Researcher: The target is a TetR family transcriptional regulator C-terminal domain-containing protein from Paenibacillus.

Target sequence: MLAIVDQLISRYEERISRTLTQDMSIPAKMERLFRILTEDNEQIDYVGGCPFLTLYTQTSHSSSEARAKIKAFFDKQLLVVEKLLEEGMEKKELSRDLPVHETAALIVTSIEGALFLTKATNNPMLAQNLIQAFASMLK

Starting minibinder: SPPDETIEELEERLDELFEEILESENPEELKAEYKRVARELMEKLAESGEPYPAVKIIFQILRLVNRDNQ

Predicted complex (target, then binder):
Amino acid sequence: MLAIVDQLISRYEERISRTLTQDMSIPAKMERLFRILTEDNEQIDYVGGCPFLTLYTQTSHSSSEARAKIKAFFDKQLLVVEKLLEEGMEKKELSRDLPVHETAALIVTSIEGALFLTKATNNPMLAQNLIQAFASMLK
Amino acid sequence: SPPDETIEELEERLDELFEEILESENPEELKAEYKRVARELMEKLAESGEPYPAVKIIFQILRLVNRDNQ
């Protein structure tokens, strides 16, 4: 379990770093970031969404080190999304008043939840419902 | 819209609408079309594809909401 967690974290952190340094639009970086996080991994009995969610649910309280590493990975994922939002603010694409931490949390929790639950419950409408909820914010 | 637009065609059309809304002085009709295209894209993705464009769509929406709020 711990060796698998370390391998996944190392691989994903490397790919995330390469994505962040590419000459891409912020929306494209955001999409690729979550695509990397949701790729299938043959070493894990994958349910859906991010494989770290599957690993976390499979680790009991008996493997506190593995859970701590998975927690740290999700904390880093939040920081990556925050940096992308801050880049959008620096480019004047997003308001300087945007609540960065709260917005990043909203994006990560809603996307991870929708991606996981879509596959876990075989409900293909969840991602569409998420988009419709966000779209209702457009007046 | 016409039947049987591909996922790729809907994505391209969505990105074009996003840019047009950013440049428009009166984007209300463009926003309505954006919402319709986004719904069609997600319906097709639910049937046959991966839902990764949802991430891009959310960011685009947040950017458009911010533009409106100045």

Modeller: All structures and binding outcomes here are computational predictions, and none has been measured.

Researcher: The first step is Q60H, in the binder's third helix. What happens?

Modeller: The modelled interface improves, making this the best design so far. Q60 has no stable partner, while histidine grazes target L138. The binder also shifts, bringing its F18 against target E93 and its M42 against target A135, which may matter more than the histidine's own contact.

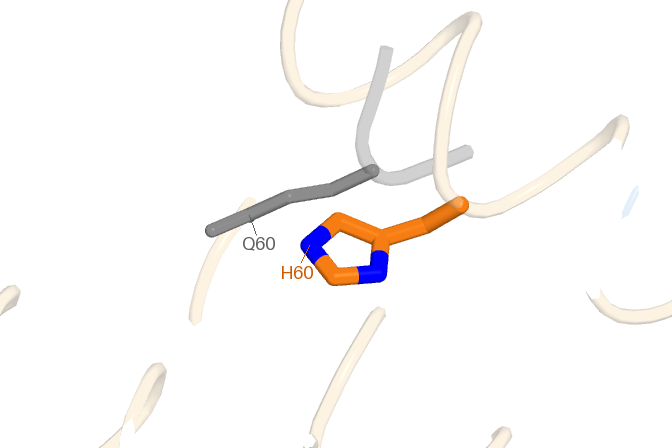
Q60H, with the old side chain gray and the new one orange; target residues, blue in other close-ups, are too distant to appear. These views use one predicted model apiece and draw its polar contacts as dashes; the description keeps to bonds found in a majority of the models.

Researcher: What about E47Q, in helix 2?

Modeller: It scores about level, so E47 stays. Neither side chain steadily touches the target, which probably explains why removing the charge matters little.

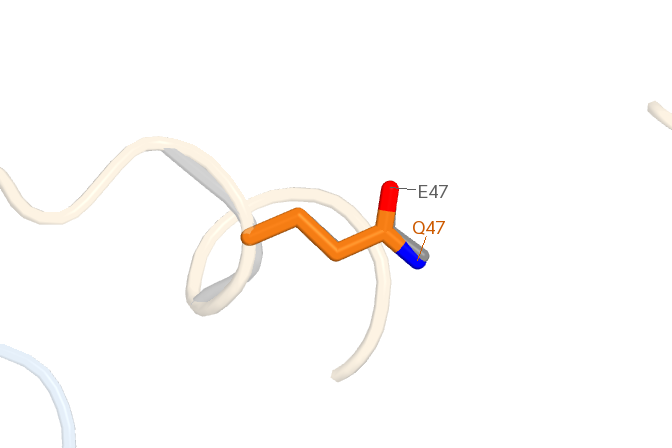
E47Q, with no target residue near enough to draw.

Researcher: And Y52E with R63P, both in helix 3?

Modeller: The pair heavily underperforms in silico and is dropped. Y52 had lain against target E31, F34, R35 and L115 and hydrogen-bonded to T38, while R63 formed a salt bridge with target E93. The variant cannot be placed reliably. Glutamate might repel target E31, or proline might disrupt the helix.

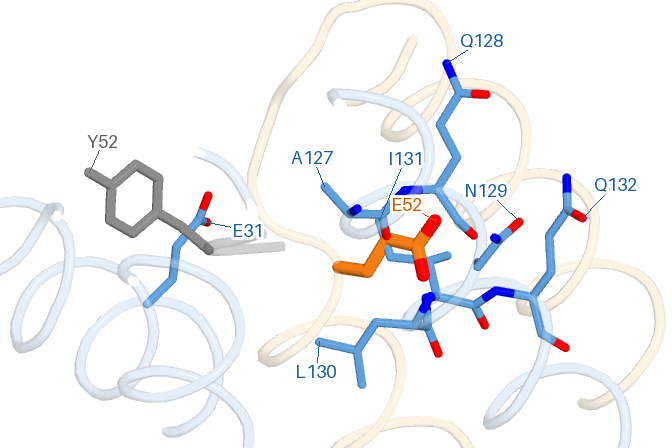
Y52E overlaid on the earlier pose, with target residues including E31, A127 and I131.

Researcher: How do A38L in helix 2 and F59H in helix 3 fare?

Modeller: They score far below the best design so far and are discarded, with no dependable pose. A38 only brushed target L138, but F59 sat against target I26, P27, E93 and L94. Histidine may be too polar for that largely hydrophobic patch, though crowding by leucine is also possible.

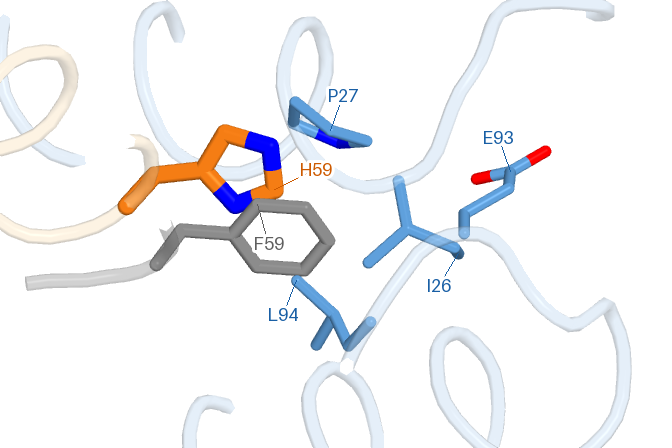
F59H beside target I26, P27, E93 and L94.

Researcher: What comes of I57M with F59Y, in helix 3?

Modeller: They are predicted to boost binding, and both join H60 in the best design so far. Tyrosine keeps an aromatic ring on target I26, P27 and L94, reaches M30 and hydrogen-bonds to E93. Methionine retains target I131 and trades F134 for A135. A ring with a polar tip seems suited to a greasy patch bordered by an acid, but either edit could supply the gain.

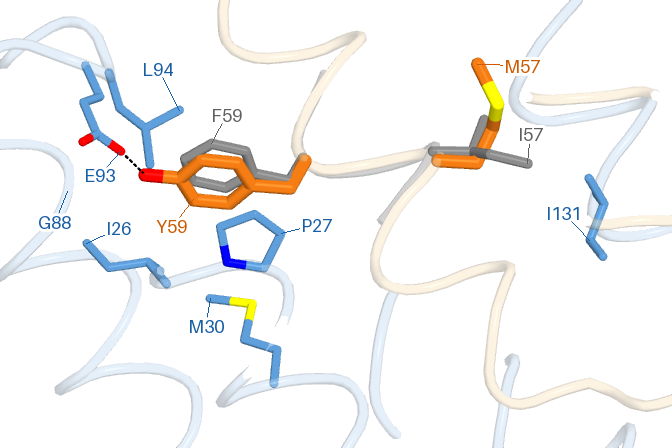
F59Y and I57M with target residues including P27, M30, E93 and I131.

Researcher: And K56G with I61Y, on the same helix?

Modeller: The modelled interface deteriorates sharply, so neither is kept. Glycine loses the lysine's salt bridge to target E31 and most of its contact with P27, and it generally weakens helices. Tyrosine holds target M137 and L138 but gives up the isoleucine's contacts with F134 and A135. Both losses could contribute.

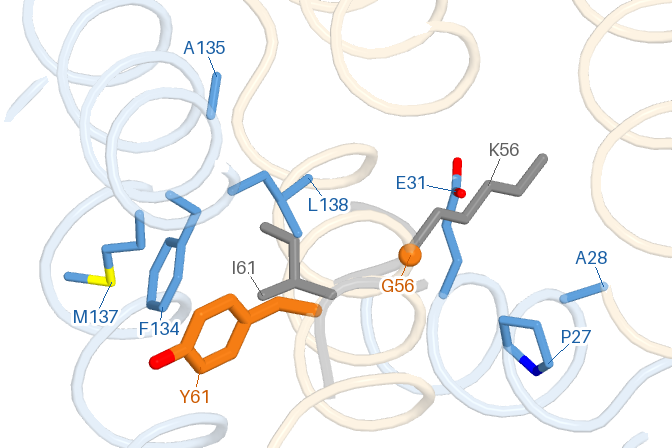
I61Y and K56G with target residues including P27, E31, M137 and L138.

Researcher: What about K35A in helix 2 with E50Q in the following loop?

Modeller: This step scores far lower and is set aside. K35 had hydrogen-bonded to the backbone of target K139, and E50 had paired with target R35. The edits remove the donor and the charge those links rely on, a plausible cause, although the new pose is too uncertain to check.

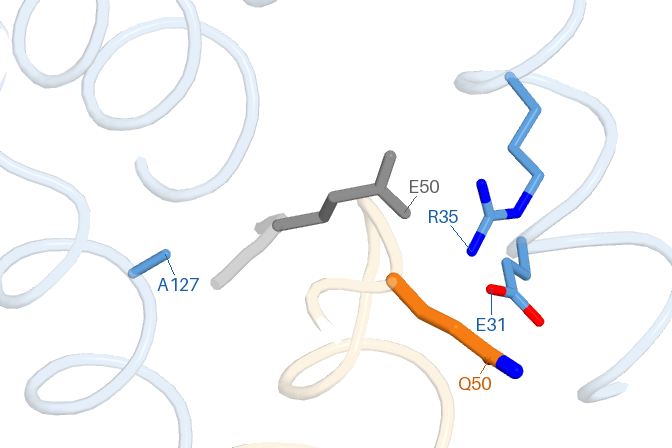
E50Q overlaid on the earlier pose, with target E31, R35 and A127.

Researcher: How does P51M do with the reversal Y59F, both in helix 3?

Modeller: The pair is predicted to destabilize the complex greatly, so P51 and Y59 remain. Methionine touches target A114, L115 and A127, just as proline does. Phenylalanine loses target M30 and the hydrogen bond to E93, while binder A54 leaves target L130 and F134. The missing hydroxyl may matter, as may proline's rigidity at the start of the helix.

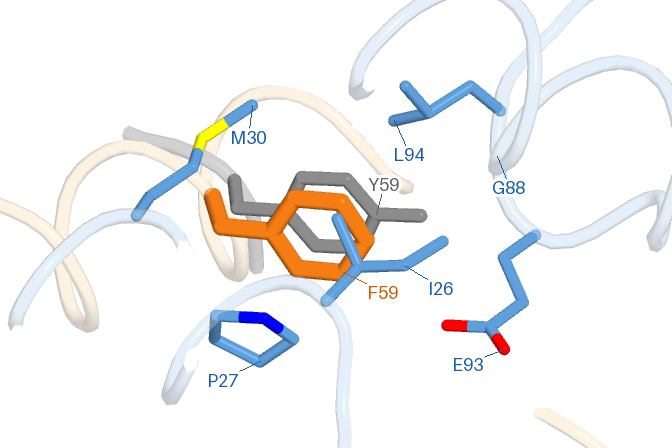
Y59F among target I26, P27, M30, G88, E93 and L94.

Researcher: What does R63W do, further along that helix?

Modeller: Predicted binding is essentially unchanged, and R63 stays. Either side chain rests against target E93, and although the pose shifts, the large ring finds no additional partner.

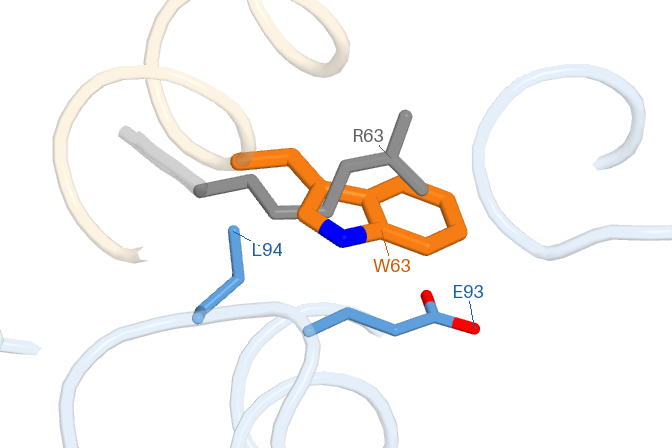
R63W beside target E93 and L94.

Researcher: And its neighbour, L62F?

Modeller: It roughly ties with the best design so far and is not adopted. Leucine touches target L98, and phenylalanine adds T103 and L106, while binder N66 loses target S95. Wider contact brings no clear benefit here.

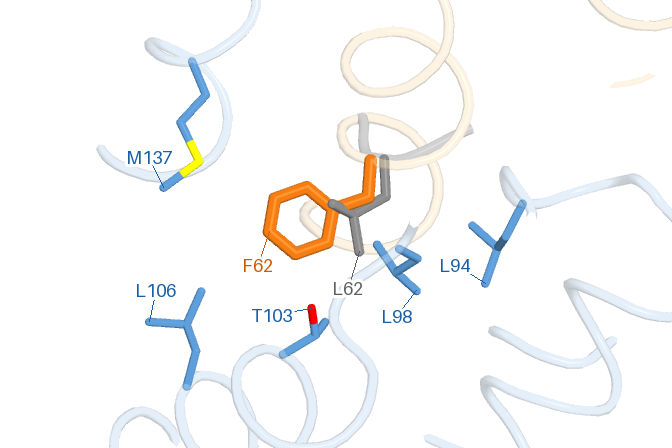
L62F with target residues including L98, T103 and L106.

Researcher: What about R39P, in helix 2?

Modeller: It scores about the same, so R39 remains. Arginine's hydrogen bond to the backbone of target L138 gives way to glancing contacts with Q128, I131 and Q132. The binder shifts and its E43 gains a hydrogen bond to target Q128, perhaps compensating.

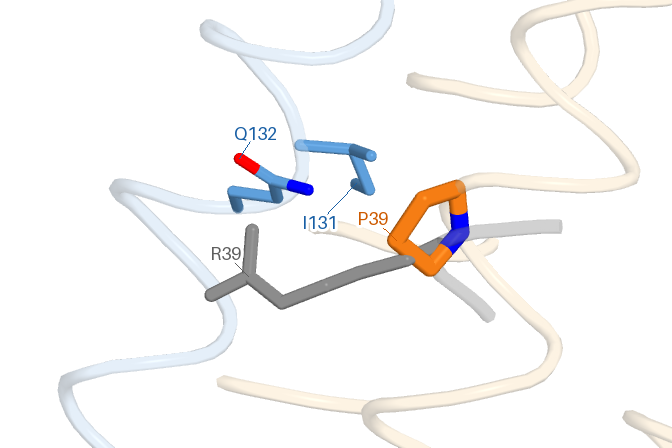
R39P near target I131 and Q132, with the old binder overlaid on the new pose.

Researcher: How do F18K in helix 1 and K56Y in helix 3 turn out?

Modeller: They underperform badly in silico and are dropped. F18 had leaned on target E93, and K56 on target P27 and E31. No trustworthy pose emerges, but tyrosine cannot form the salt bridge to E31, which may be part of the cost.

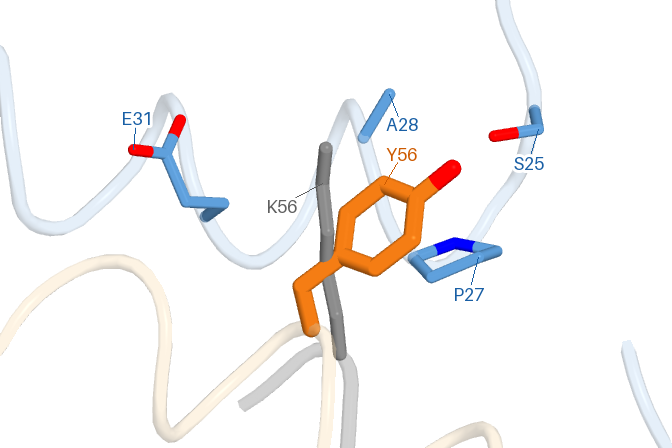
K56Y beside target S25, P27, A28 and E31.

Researcher: And A38G in helix 2 with L62W in helix 3?

Modeller: These are predicted to diminish binding severely, and neither is retained. The old residues made modest contacts, A38 with target L138 and L62 with target L98, and the variant's placement is unresolved. Glycine may loosen helix 2, or tryptophan may be too bulky where phenylalanine fits.

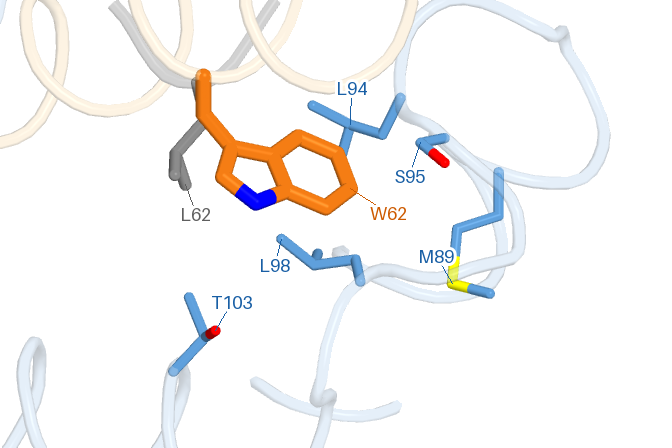
L62W overlaid on the earlier pose, with target residues including L94, L98 and T103.

Researcher: What happens with A46W, late in helix 2?

Modeller: It scores below the best design so far, so alanine stays. Both residues touch only target Q128. Elsewhere, binder E50 loses its salt bridge to target R35 and binder A54 leaves target F134, suggesting that the added bulk disturbs the wider fit.

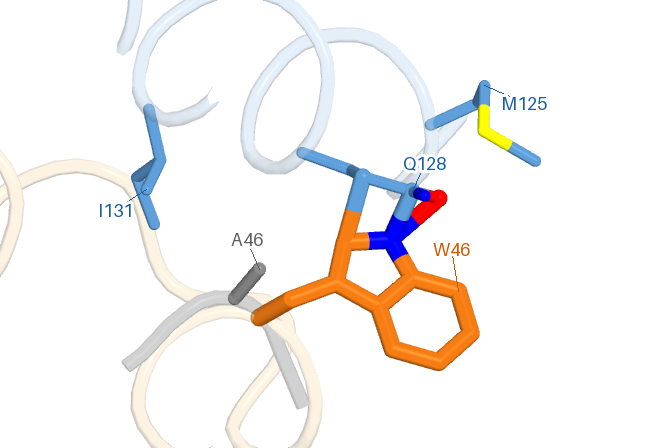
A46W near target M125, Q128 and I131.

Researcher: What about P53L with K56P, in helix 3?

Modeller: The modelled interface deteriorates greatly, and both are rejected. Position 53 only skims the target either way. P56 still touches target E31 but loses the salt bridge, and the links from binder E50 to target R35 and binder Y52 to target T38 also vanish. Proline this far into the helix may distort it.

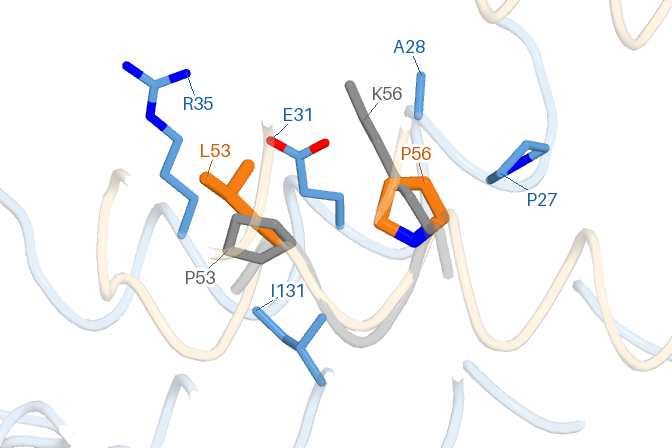
K56P and P53L with target P27, A28, E31, R35 and I131.

Researcher: And Y52A with V65I, toward opposite ends of helix 3?

Modeller: This pair outperforms the best design so far in silico and is carried forward. Alanine keeps target F34 and R35 while giving up E31, L115 and the hydrogen bond to T38. Isoleucine settles against target M137, which valine only grazed. Binder M57 also gains target F134, and binder L64 gains target L138. Closer hydrophobic packing may outweigh the lost tyrosine contacts, but the two effects cannot be separated.

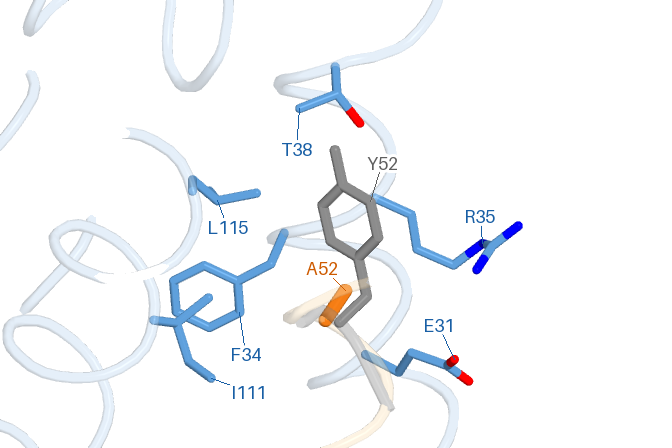
Y52A with target residues including F34, R35, T38 and L115.

Researcher: How does Y59F fare alongside I61L, in the same helix?

Modeller: Together they are predicted to diminish binding, so neither is kept. Phenylalanine again loses target M30 and the hydrogen bond to E93. Leucine keeps target M137 and L138 but loses A135, hinting that shape matters at position 61 as well as hydrophobicity.

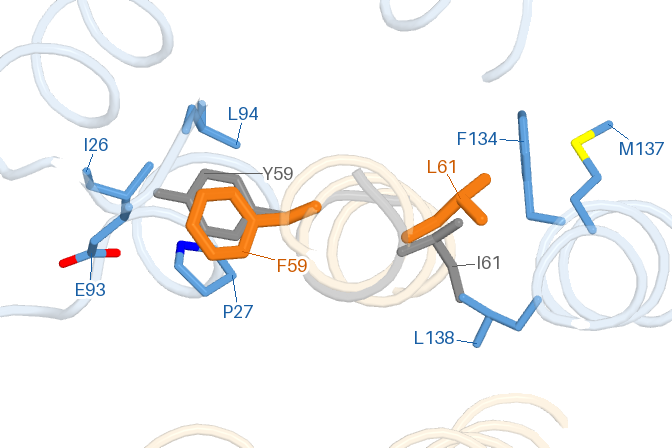
Y59F and I61L with target residues including P27, E93, M137 and L138.

Researcher: Which design comes out best overall?

Modeller: The one carrying Y52A, I57M, F59Y, Q60H and V65I. It scores far above the start, and its interface is predicted with confidence.

Final design: SPPDETIEELEERLDELFEEILESENPEELKAEYKRVARELMEKLAESGEPAPAVKMIYHILRLINRDNQ

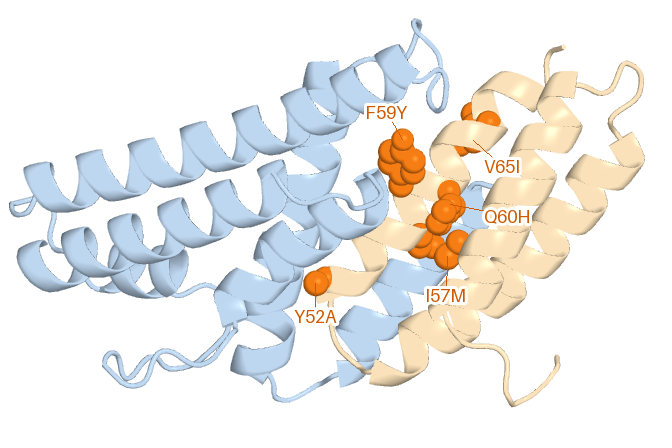
The final complex, with the target pale blue, the binder pale orange and side chains that differ from the start as orange spheres.

Researcher: What does this target want from a binder?

Modeller: The predictions favor a helix with a close-fitting hydrophobic face. Binder A54, V55, M57 and I58 cover the target surface around F34, I111, I131 and F134, while binder I61, L64 and I65 extend that face onto target M137 and L138. At the start of the helix, P51 meets target L115, and alanine is enough at 52, at least alongside I65. Helix 2 adds M42 against target I131 and does better with alanine than tryptophan at 46.

Around that core, the favored design has tyrosine at 59 to pack and hydrogen-bond with target E93, lysine at 56 to pair with target E31, and lysine at 35 to reach the backbone of target K139. Histidine at 60 is the only gain traced to a single edit, and it probably acts indirectly. Extra aromatic bulk at 62 or 63 brings no predicted benefit.

The predictions argue against losing those lysines, replacing Y59 or I61, or introducing glycine or proline within helix 3. Those warnings all come from paired edits, so each edit's share remains uncertain.